# Reading a minibinder's interface with a MarR family regulator

The target, a MarR family transcriptional regulator from Pseudomonadota: MPNEKRDLSDETVTAWARLVRISQAVLSKVEADLKAADLPPLSWYDALLELERARPDGLRPYQLQERMLLAQYNMSRLTDRLAKAGYIEREDCSDDGRGQILKIDSAGRGLLQRMWPVYRKAIAAHFAEKLDTDETAALSRMLIKLR

The starting design, a 94-residue minibinder: GERRRRNRERVRLEVLEFADTARVAWRDSWHESNAAGSPGEAARLEAELAAFLRRPAEELYGSFSGEDRELLEESARENPEVRRARDELEAALQ

Co-folded model of the target and the binder:
Amino acid sequence: MPNEKRDLSDETVTAWARLVRISQAVLSKVEADLKAADLPPLSWYDALLELERARPDGLRPYQLQERMLLAQYNMSRLTDRLAKAGYIEREDCSDDGRGQILKIDSAGRGLLQRMWPVYRKAIAAHFAEKLDTDETAALSRMLIKLR
Amino acid sequence: GERRRRNRERVRLEVLEFADTARVAWRDSWHESNAAGSPGEAARLEAELAAFLRRPAEELYGSFSGEDRELLEESARENPEVRRARDELEAALQ
């Protein structure tokens, strides 16, 4: 009878499952802390931070999507919400007639300042305090290999 | 060959790692500067960021061979993320 063997070790499959499951769980705890503080989702901080980094020129939506930490399936929904809330401005791009340039508003910079203390504390509580310095450095070195 | 492909991947990962460090450092400096009580303190924090990034940038770029620099430029032409990381590295060297 033919035997089928898995090419992957149990240790490899376990590490893979942990990577996927734990990253989602930690992000969920960070989002819960933001919500408990009556702050917007982390994707808003993420987008606004990248737009602040891109000042004064701003970014097109596809550039913003490329730079964000969090993957966004529906960029126009995100940008519509940010604009409606008054955190970004949208300017027509006359070069190709099809796009807009997104720029952070002063209210958006204010939101970044309000969100950061809560977000930083959430990172500390759910990630940083769980590891010592050597473990953090080792994890960072291992993760970069996967990039 | 295989050696060239490995070198291209090494150069790509190294410059992306520098850009990760620069982004984190920039965010911290930005929040500190916005909490600063004076223009002089904000200027000091900007100078500290530049100094913090300069040595790692010099060490990384100085470690690149002529071939490594060619591979970096090829990768930057093809990949916007690598291009941005290369620009971050160049800015830190100034």

The site is mostly helical. The binder's helix 1 runs from the target's I144 and terminal R147, past L49 and R53, to Y45, L112, Q113 and W116. Its helix 4 meets the target's R53, E66, R67 and R147.

Every structure and change in binding here comes from computation, not experiment. Each round makes substitutions in the current lead, the best binder so far.

## Round 1

Problem: Would you expect E17D, E41D and A50P to help this binder engage the target?

Solution: No, they should greatly hinder engagement, and no reliable pose emerges. The binder's E17 only grazes the target's I144, while the other two positions, in helix 2, make no steady contact. Proline may disrupt that helix, but its effect is not isolated.

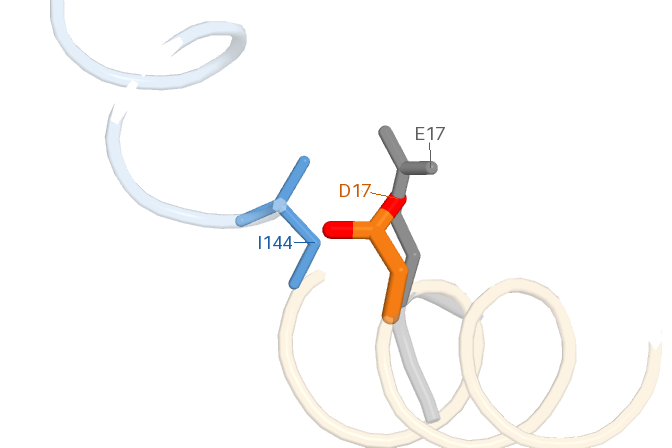
E17D overlaid on the lead's pose near the target's I144, with the old side chain gray, the new one orange and target residues blue. Only one of the repeated predictions is pictured each time, with dashes for its possible hydrogen bonds; the text counts only contacts that most of the models share.

## Round 2

Problem: Can S29Y, E48A and E59P be regarded as beneficial for engagement?

Solution: No, they are predicted to be inconsequential. These positions in helices 1 and 2 have no lasting hold on the target before or after. The binder's N34 loses its hydrogen bond to the target's Q113, apparently at little cost.

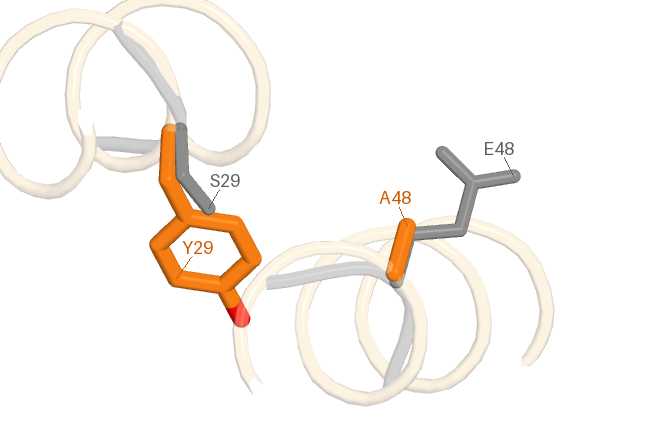
S29Y and E48A, with no target residue close enough to draw.

## Round 3

Problem: Are D20F, R27Q and D28K deleterious to binding?

Solution: No, they are neutral in the prediction. On helix 1, F20 gives up the salt bridge to the target's R147, and the binder's R12 and L16 also let go of that residue. K28 drops a faint contact with the target's W116. Q27 leaves W116 too, but keeps the target's L49 and hydrogen-bonds to Y45, which may compensate.

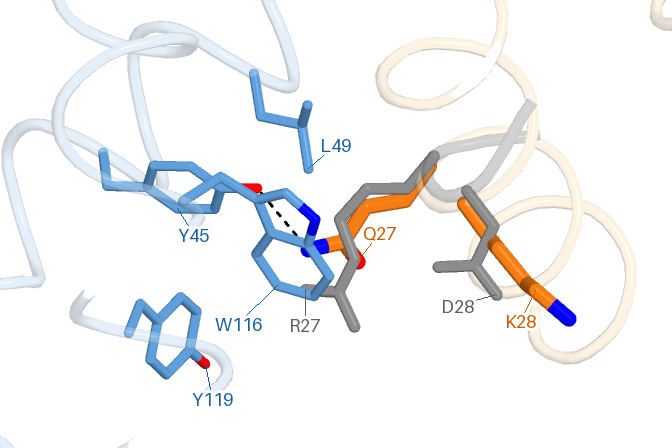
R27Q and D28K beside the target's Y45, L49, W116 and Y119.

## Round 4

Problem: Would you expect R23M, P39E and N79S to help?

Solution: Yes, they should help, and this becomes the current lead. On helix 1, R23 forms salt bridges with the target's D46 and E50 but crowds its like-charged R53. M23 gives up those bridges and packs against the target's L49 and R53. Trading repulsion for nonpolar contact plausibly explains the gain, though the other substitutions, both out of contact, may contribute.

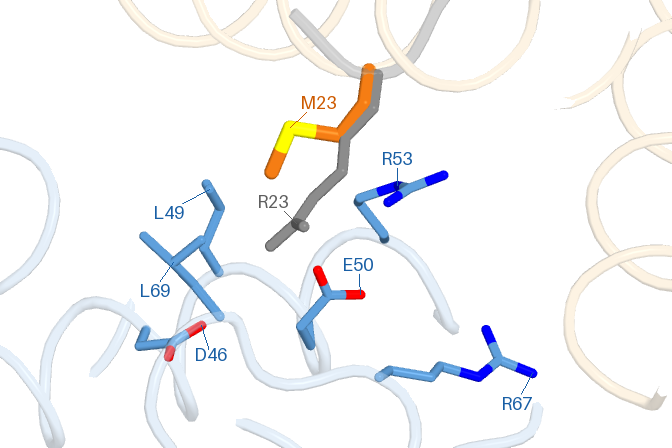
R23M among the target's D46, L49, E50 and R53.

## Round 5

Problem: Can E17D, P80R and A91R be regarded as beneficial?

Solution: No, they are predicted to be highly detrimental, leaving no trustworthy pose. In the lead, E17 skims the target's I144, P80 on helix 4 skims its E66, and A91 has no steady partner. Such slight contacts do not explain the result.

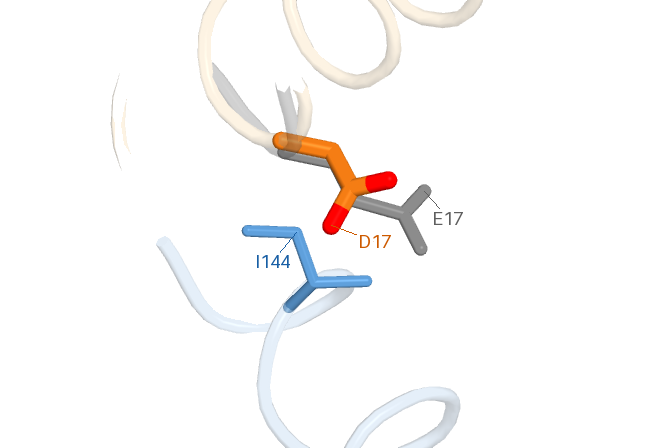
E17D overlaid on the lead's pose beside the target's I144.

## Round 6

Problem: Are L13N, N34D and E88R deleterious to binding?

Solution: Yes, severely so in the model. On helix 1, N13 loses leucine's packing against the target's I144, and D34 loses contact with its Q113. On helix 4, R88 replaces a salt bridge to the target's R53 with a meeting of positive charges. Any of these could hurt.

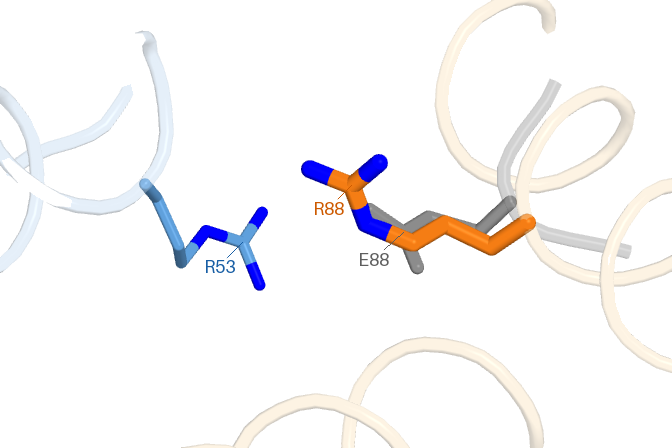
E88R beside the target's R53.

## Round 7

Problem: Would you expect L16G, D28M and A35R to help?

Solution: No, they should hinder engagement badly. G16 loses most of leucine's contact with the target's R147, and glycine may also loosen helix 1. R35 drifts from the target's Q113, and M23 stops packing on its L49 and R53. There are gains, evidently insufficient: M28 rests on the target's W116, and R27 trades the target's Y45 for salt bridges with D46 and E50.

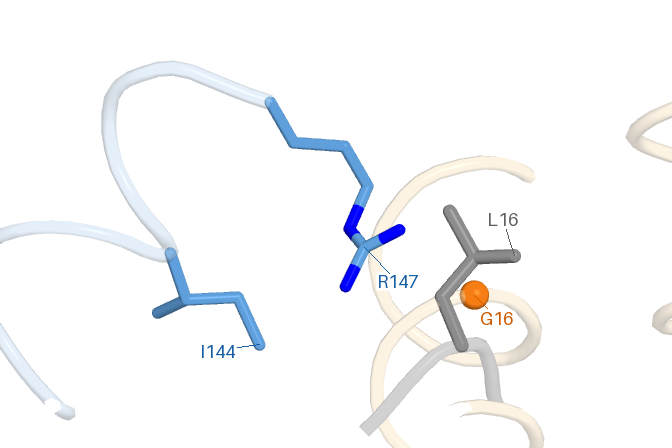
L16G beside the target's I144 and R147.

## Round 8

Problem: Can D20E, R27Q and E88D be regarded as beneficial?

Solution: No, their computed effect is inconsequential. Both acids keep their salt bridges, E20 with the target's R147 and D88 with its R53, suggesting that either length serves. Q27 hydrogen-bonds to the target's Y45 while still packing on L49 and W116. The binder's R12 loses its bond to the target's R147 backbone without evident penalty.

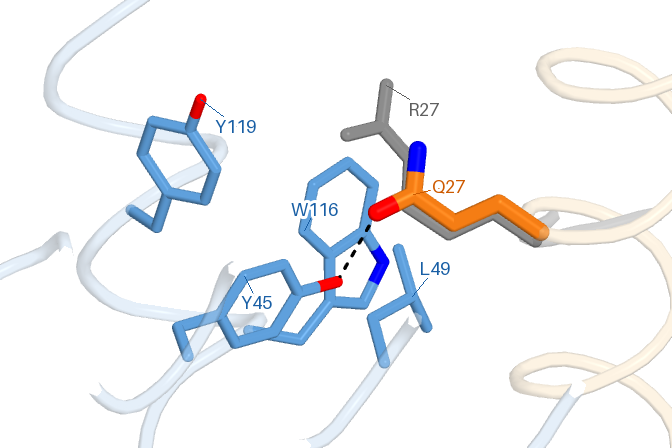
R27Q beside the target's Y45, L49, W116 and Y119.

## Round 9

Problem: Are R12F, W30H and E88R deleterious to binding?

Solution: Yes, they are predicted to be very deleterious, and no dependable pose remains. The lead's W30 hydrogen-bonds to the target's E52 and lies against R109, L112 and Q113, a surface that histidine is probably too small to cover. But F12 also lacks arginine's means of bonding to the target's R147 backbone, and R88 again reverses a charge, so the cause is unresolved.

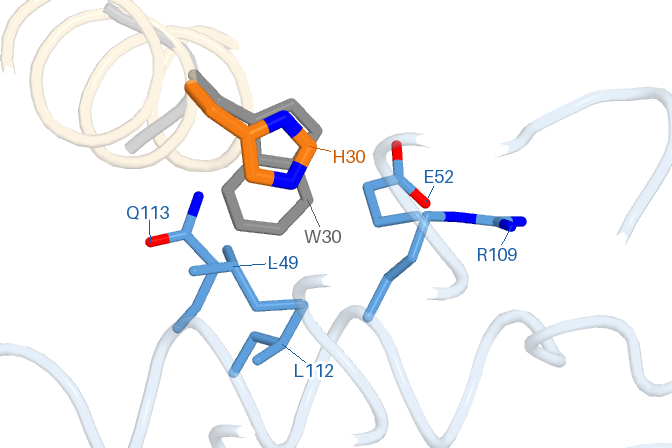
W30H overlaid on the lead's pose among the target's L49, E52, R109, L112 and Q113.

## Round 10

Problem: Would you expect L13Q, H31N and R84T to help?

Solution: No, they should hinder engagement sharply, and the model finds no convincing pose. The lead's H31 hydrogen-bonds to the target's Y45 and Q113 and packs against L112 and W116; asparagine has no ring to offer there. Also at stake are L13's packing on the target's I144 and R84's salt bridge to its E66.

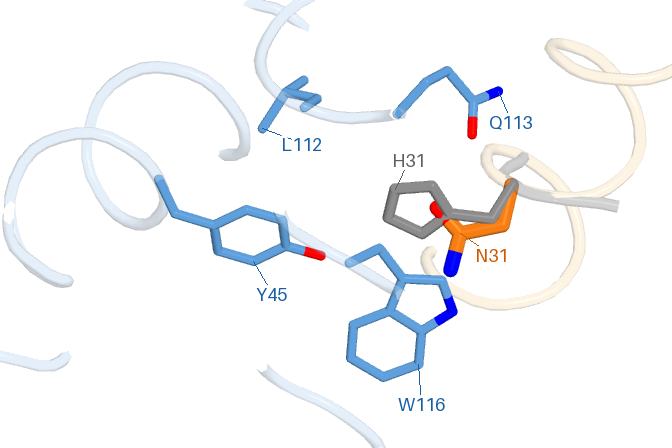
H31N overlaid on the lead's pose among the target's Y45, L112, Q113 and W116.

## Round 11

Problem: Can E17D, E81N and R84P be regarded as beneficial?

Solution: No, the prediction is strongly detrimental, with no credible pose. Alongside the shortened acid near the target's I144, helix 4 gives up the charges that pair E81 with the target's R147 and R84 with its E66. Proline may also distort the helix.

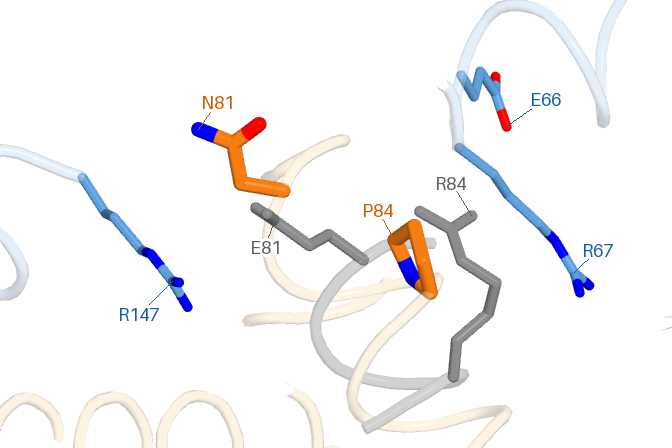
R84P and E81N near the target's E66, R67 and R147.

## Round 12

Problem: Are E17D, T21R and P56E deleterious to binding?

Solution: No; they are predicted to be advantageous, and this becomes the current lead. D17 packs on the target's I144, which glutamate only brushed, and the binder's D20 adds packing against the target's R147. R21 and E56 make no steady contact, though replacing proline might stabilize helix 2. Credit cannot be divided, but the earlier setbacks with E17D probably depended on its companions.

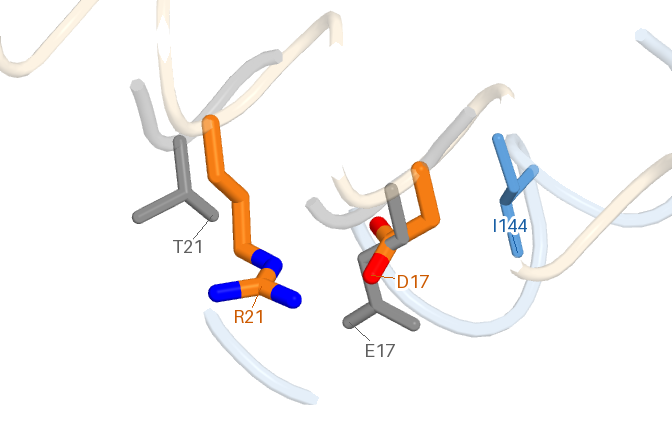
E17D and T21R near the target's I144.

## Round 13

Problem: Would you expect S29A, G37P and P80R to help?

Solution: No, predicted engagement seems unaffected. A29 and the loop residue P37 stay clear of the target. R80 turns a glancing contact with the target's E66 into a salt bridge, but such pairs may add little when they compete with water.

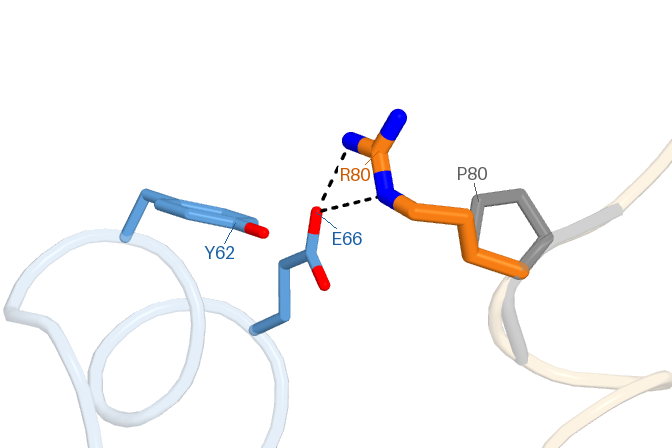
P80R beside the target's Y62 and E66.

## Round 14

Problem: Can D17E, R27K and E88K be regarded as beneficial?

Solution: No, they are detrimental in the model. E17 retreats from the target's I144, K27 loses its Y45, and K88 sets a positive charge beside its R53. Elsewhere, the binder's D20 and H31 stop packing on the target's R147 and L112, respectively. The cost may be spread along the interface.

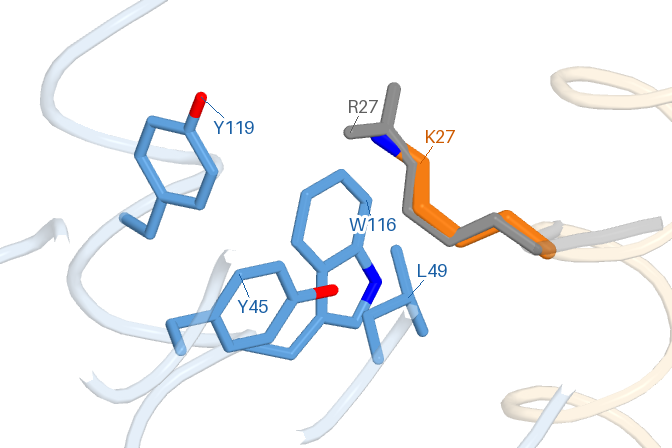
R27K beside the target's Y45, L49, W116 and Y119.

## Round 15

Problem: Are L16E, D17L and E88Y deleterious to binding?

Solution: Yes, predicted binding suffers greatly. L17 still packs on the target's I144, and Y88 replaces the salt bridge to its R53 with a hydrogen bond and packing. E16 gains a salt bridge to the target's R147, but the binder's D20 loses its own, and R12 exchanges its hydrogen bond for like-charge proximity. The new acid may upset the arrangement around R147.

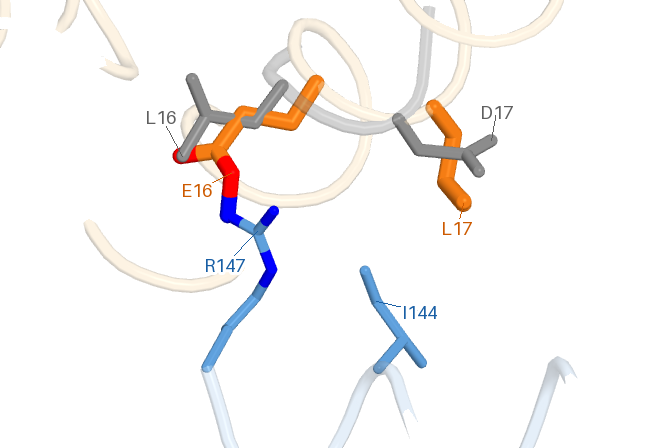
L16E and D17L beside the target's I144 and R147.

## Round 16

Problem: Would you expect E81Q, R84N and E88I to help?

Solution: No, engagement should be about the same. Helix 4 surrenders its salt bridges to the target's R147, E66 and R53. However, I88 packs on R53, and the binder's R83 and P80 take over contact with E66. Those original pairs thus look replaceable, which points toward proline as a problem in round 11.

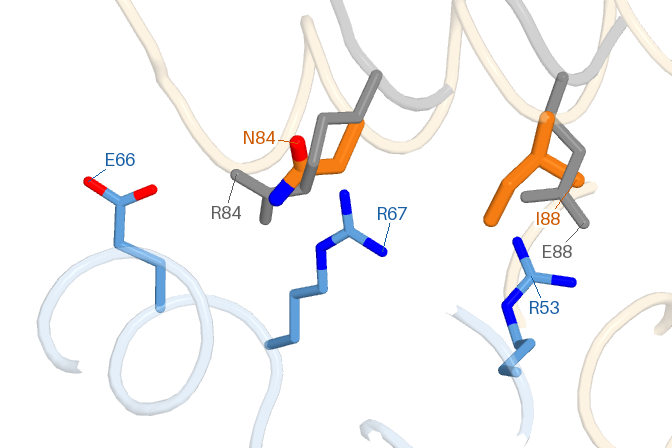
R84N and E88I near the target's R53, E66 and R67.

## Round 17

Problem: Can L16F, M23Q and P80L be regarded as beneficial?

Solution: No, they are computed to be very detrimental, and no pose is reliable. F16 may be too bulky beside the target's R147, and polar Q23 may suit its L49 less well than methionine does. P80 has only a slight contact with the target's E66 to lose.

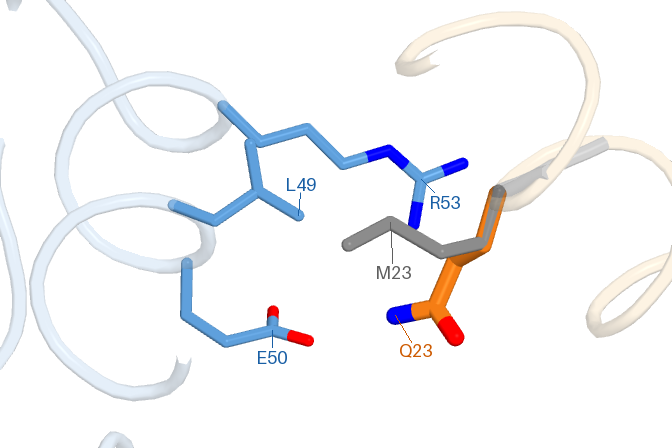
M23Q overlaid on the lead's pose beside the target's L49, E50 and R53.

## Round 18

Problem: Are R27E, E81S and E88R deleterious to binding?

Solution: Yes, they are predicted to be deleterious. E27 hydrogen-bonds to the target's Y45 but leaves its W116, S81 loses the salt bridge to its R147, and R88 faces its R53. Since round 16 tolerates a neutral residue at 81, the charge reversals are likelier causes.

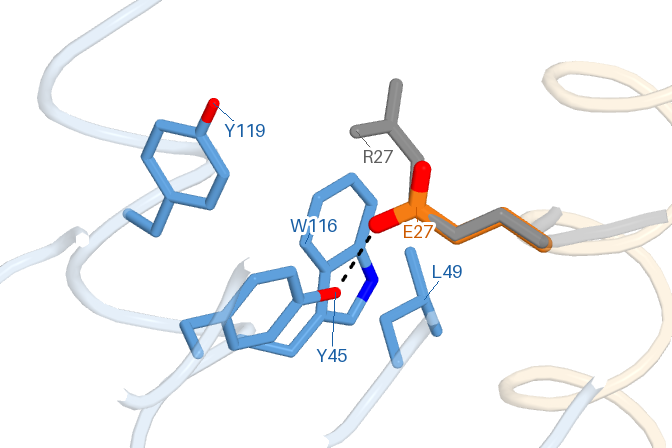
R27E beside the target's Y45, L49, W116 and Y119.

## What this target wants

The best design overall comes from round 12 and carries E17D, T21R, R23M, P39E, P56E and N79S. It is predicted to bind better than the start, with a confidently modelled interface.

Its sequence: GERRRRNRERVRLEVLDFADRAMVAWRDSWHESNAAGSEGEAARLEAELAAFLRREAEELYGSFSGEDRELLEESARESPEVRRARDELEAALQ

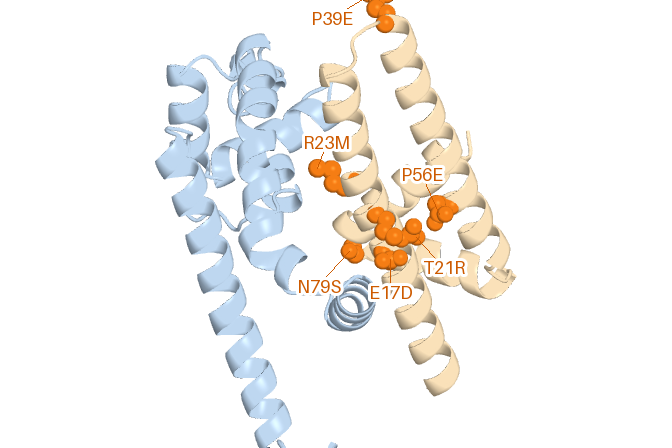
The final complex, with the target pale blue, the binder pale orange and side chains that differ from the start as orange spheres.

Because substitutions come in groups, these preferences are inferences. The predictions favor an interface carried by helix 1: methionine at 23 and tryptophan at 26 against the target's L49 and R53, and the rings of W30 and H31 around its L112. At binder position 27, arginine or glutamine keeps contact with the target's Y45 and L49. Near the target's I144 and R147, they favor leucines at 13 and 16 and aspartate at 17; an acid at 20 fits but appears dispensable.

Helix 4 looks more tolerant, accepting neutral residues at 81 and 84 and an acid or isoleucine at 88. The predictions argue against proline at 84, polar replacements for L13, smaller side chains at 30 or 31, and glycine, glutamate or phenylalanine at 16. They also consistently disfavor designs with a positive charge at 88, facing the target's R53.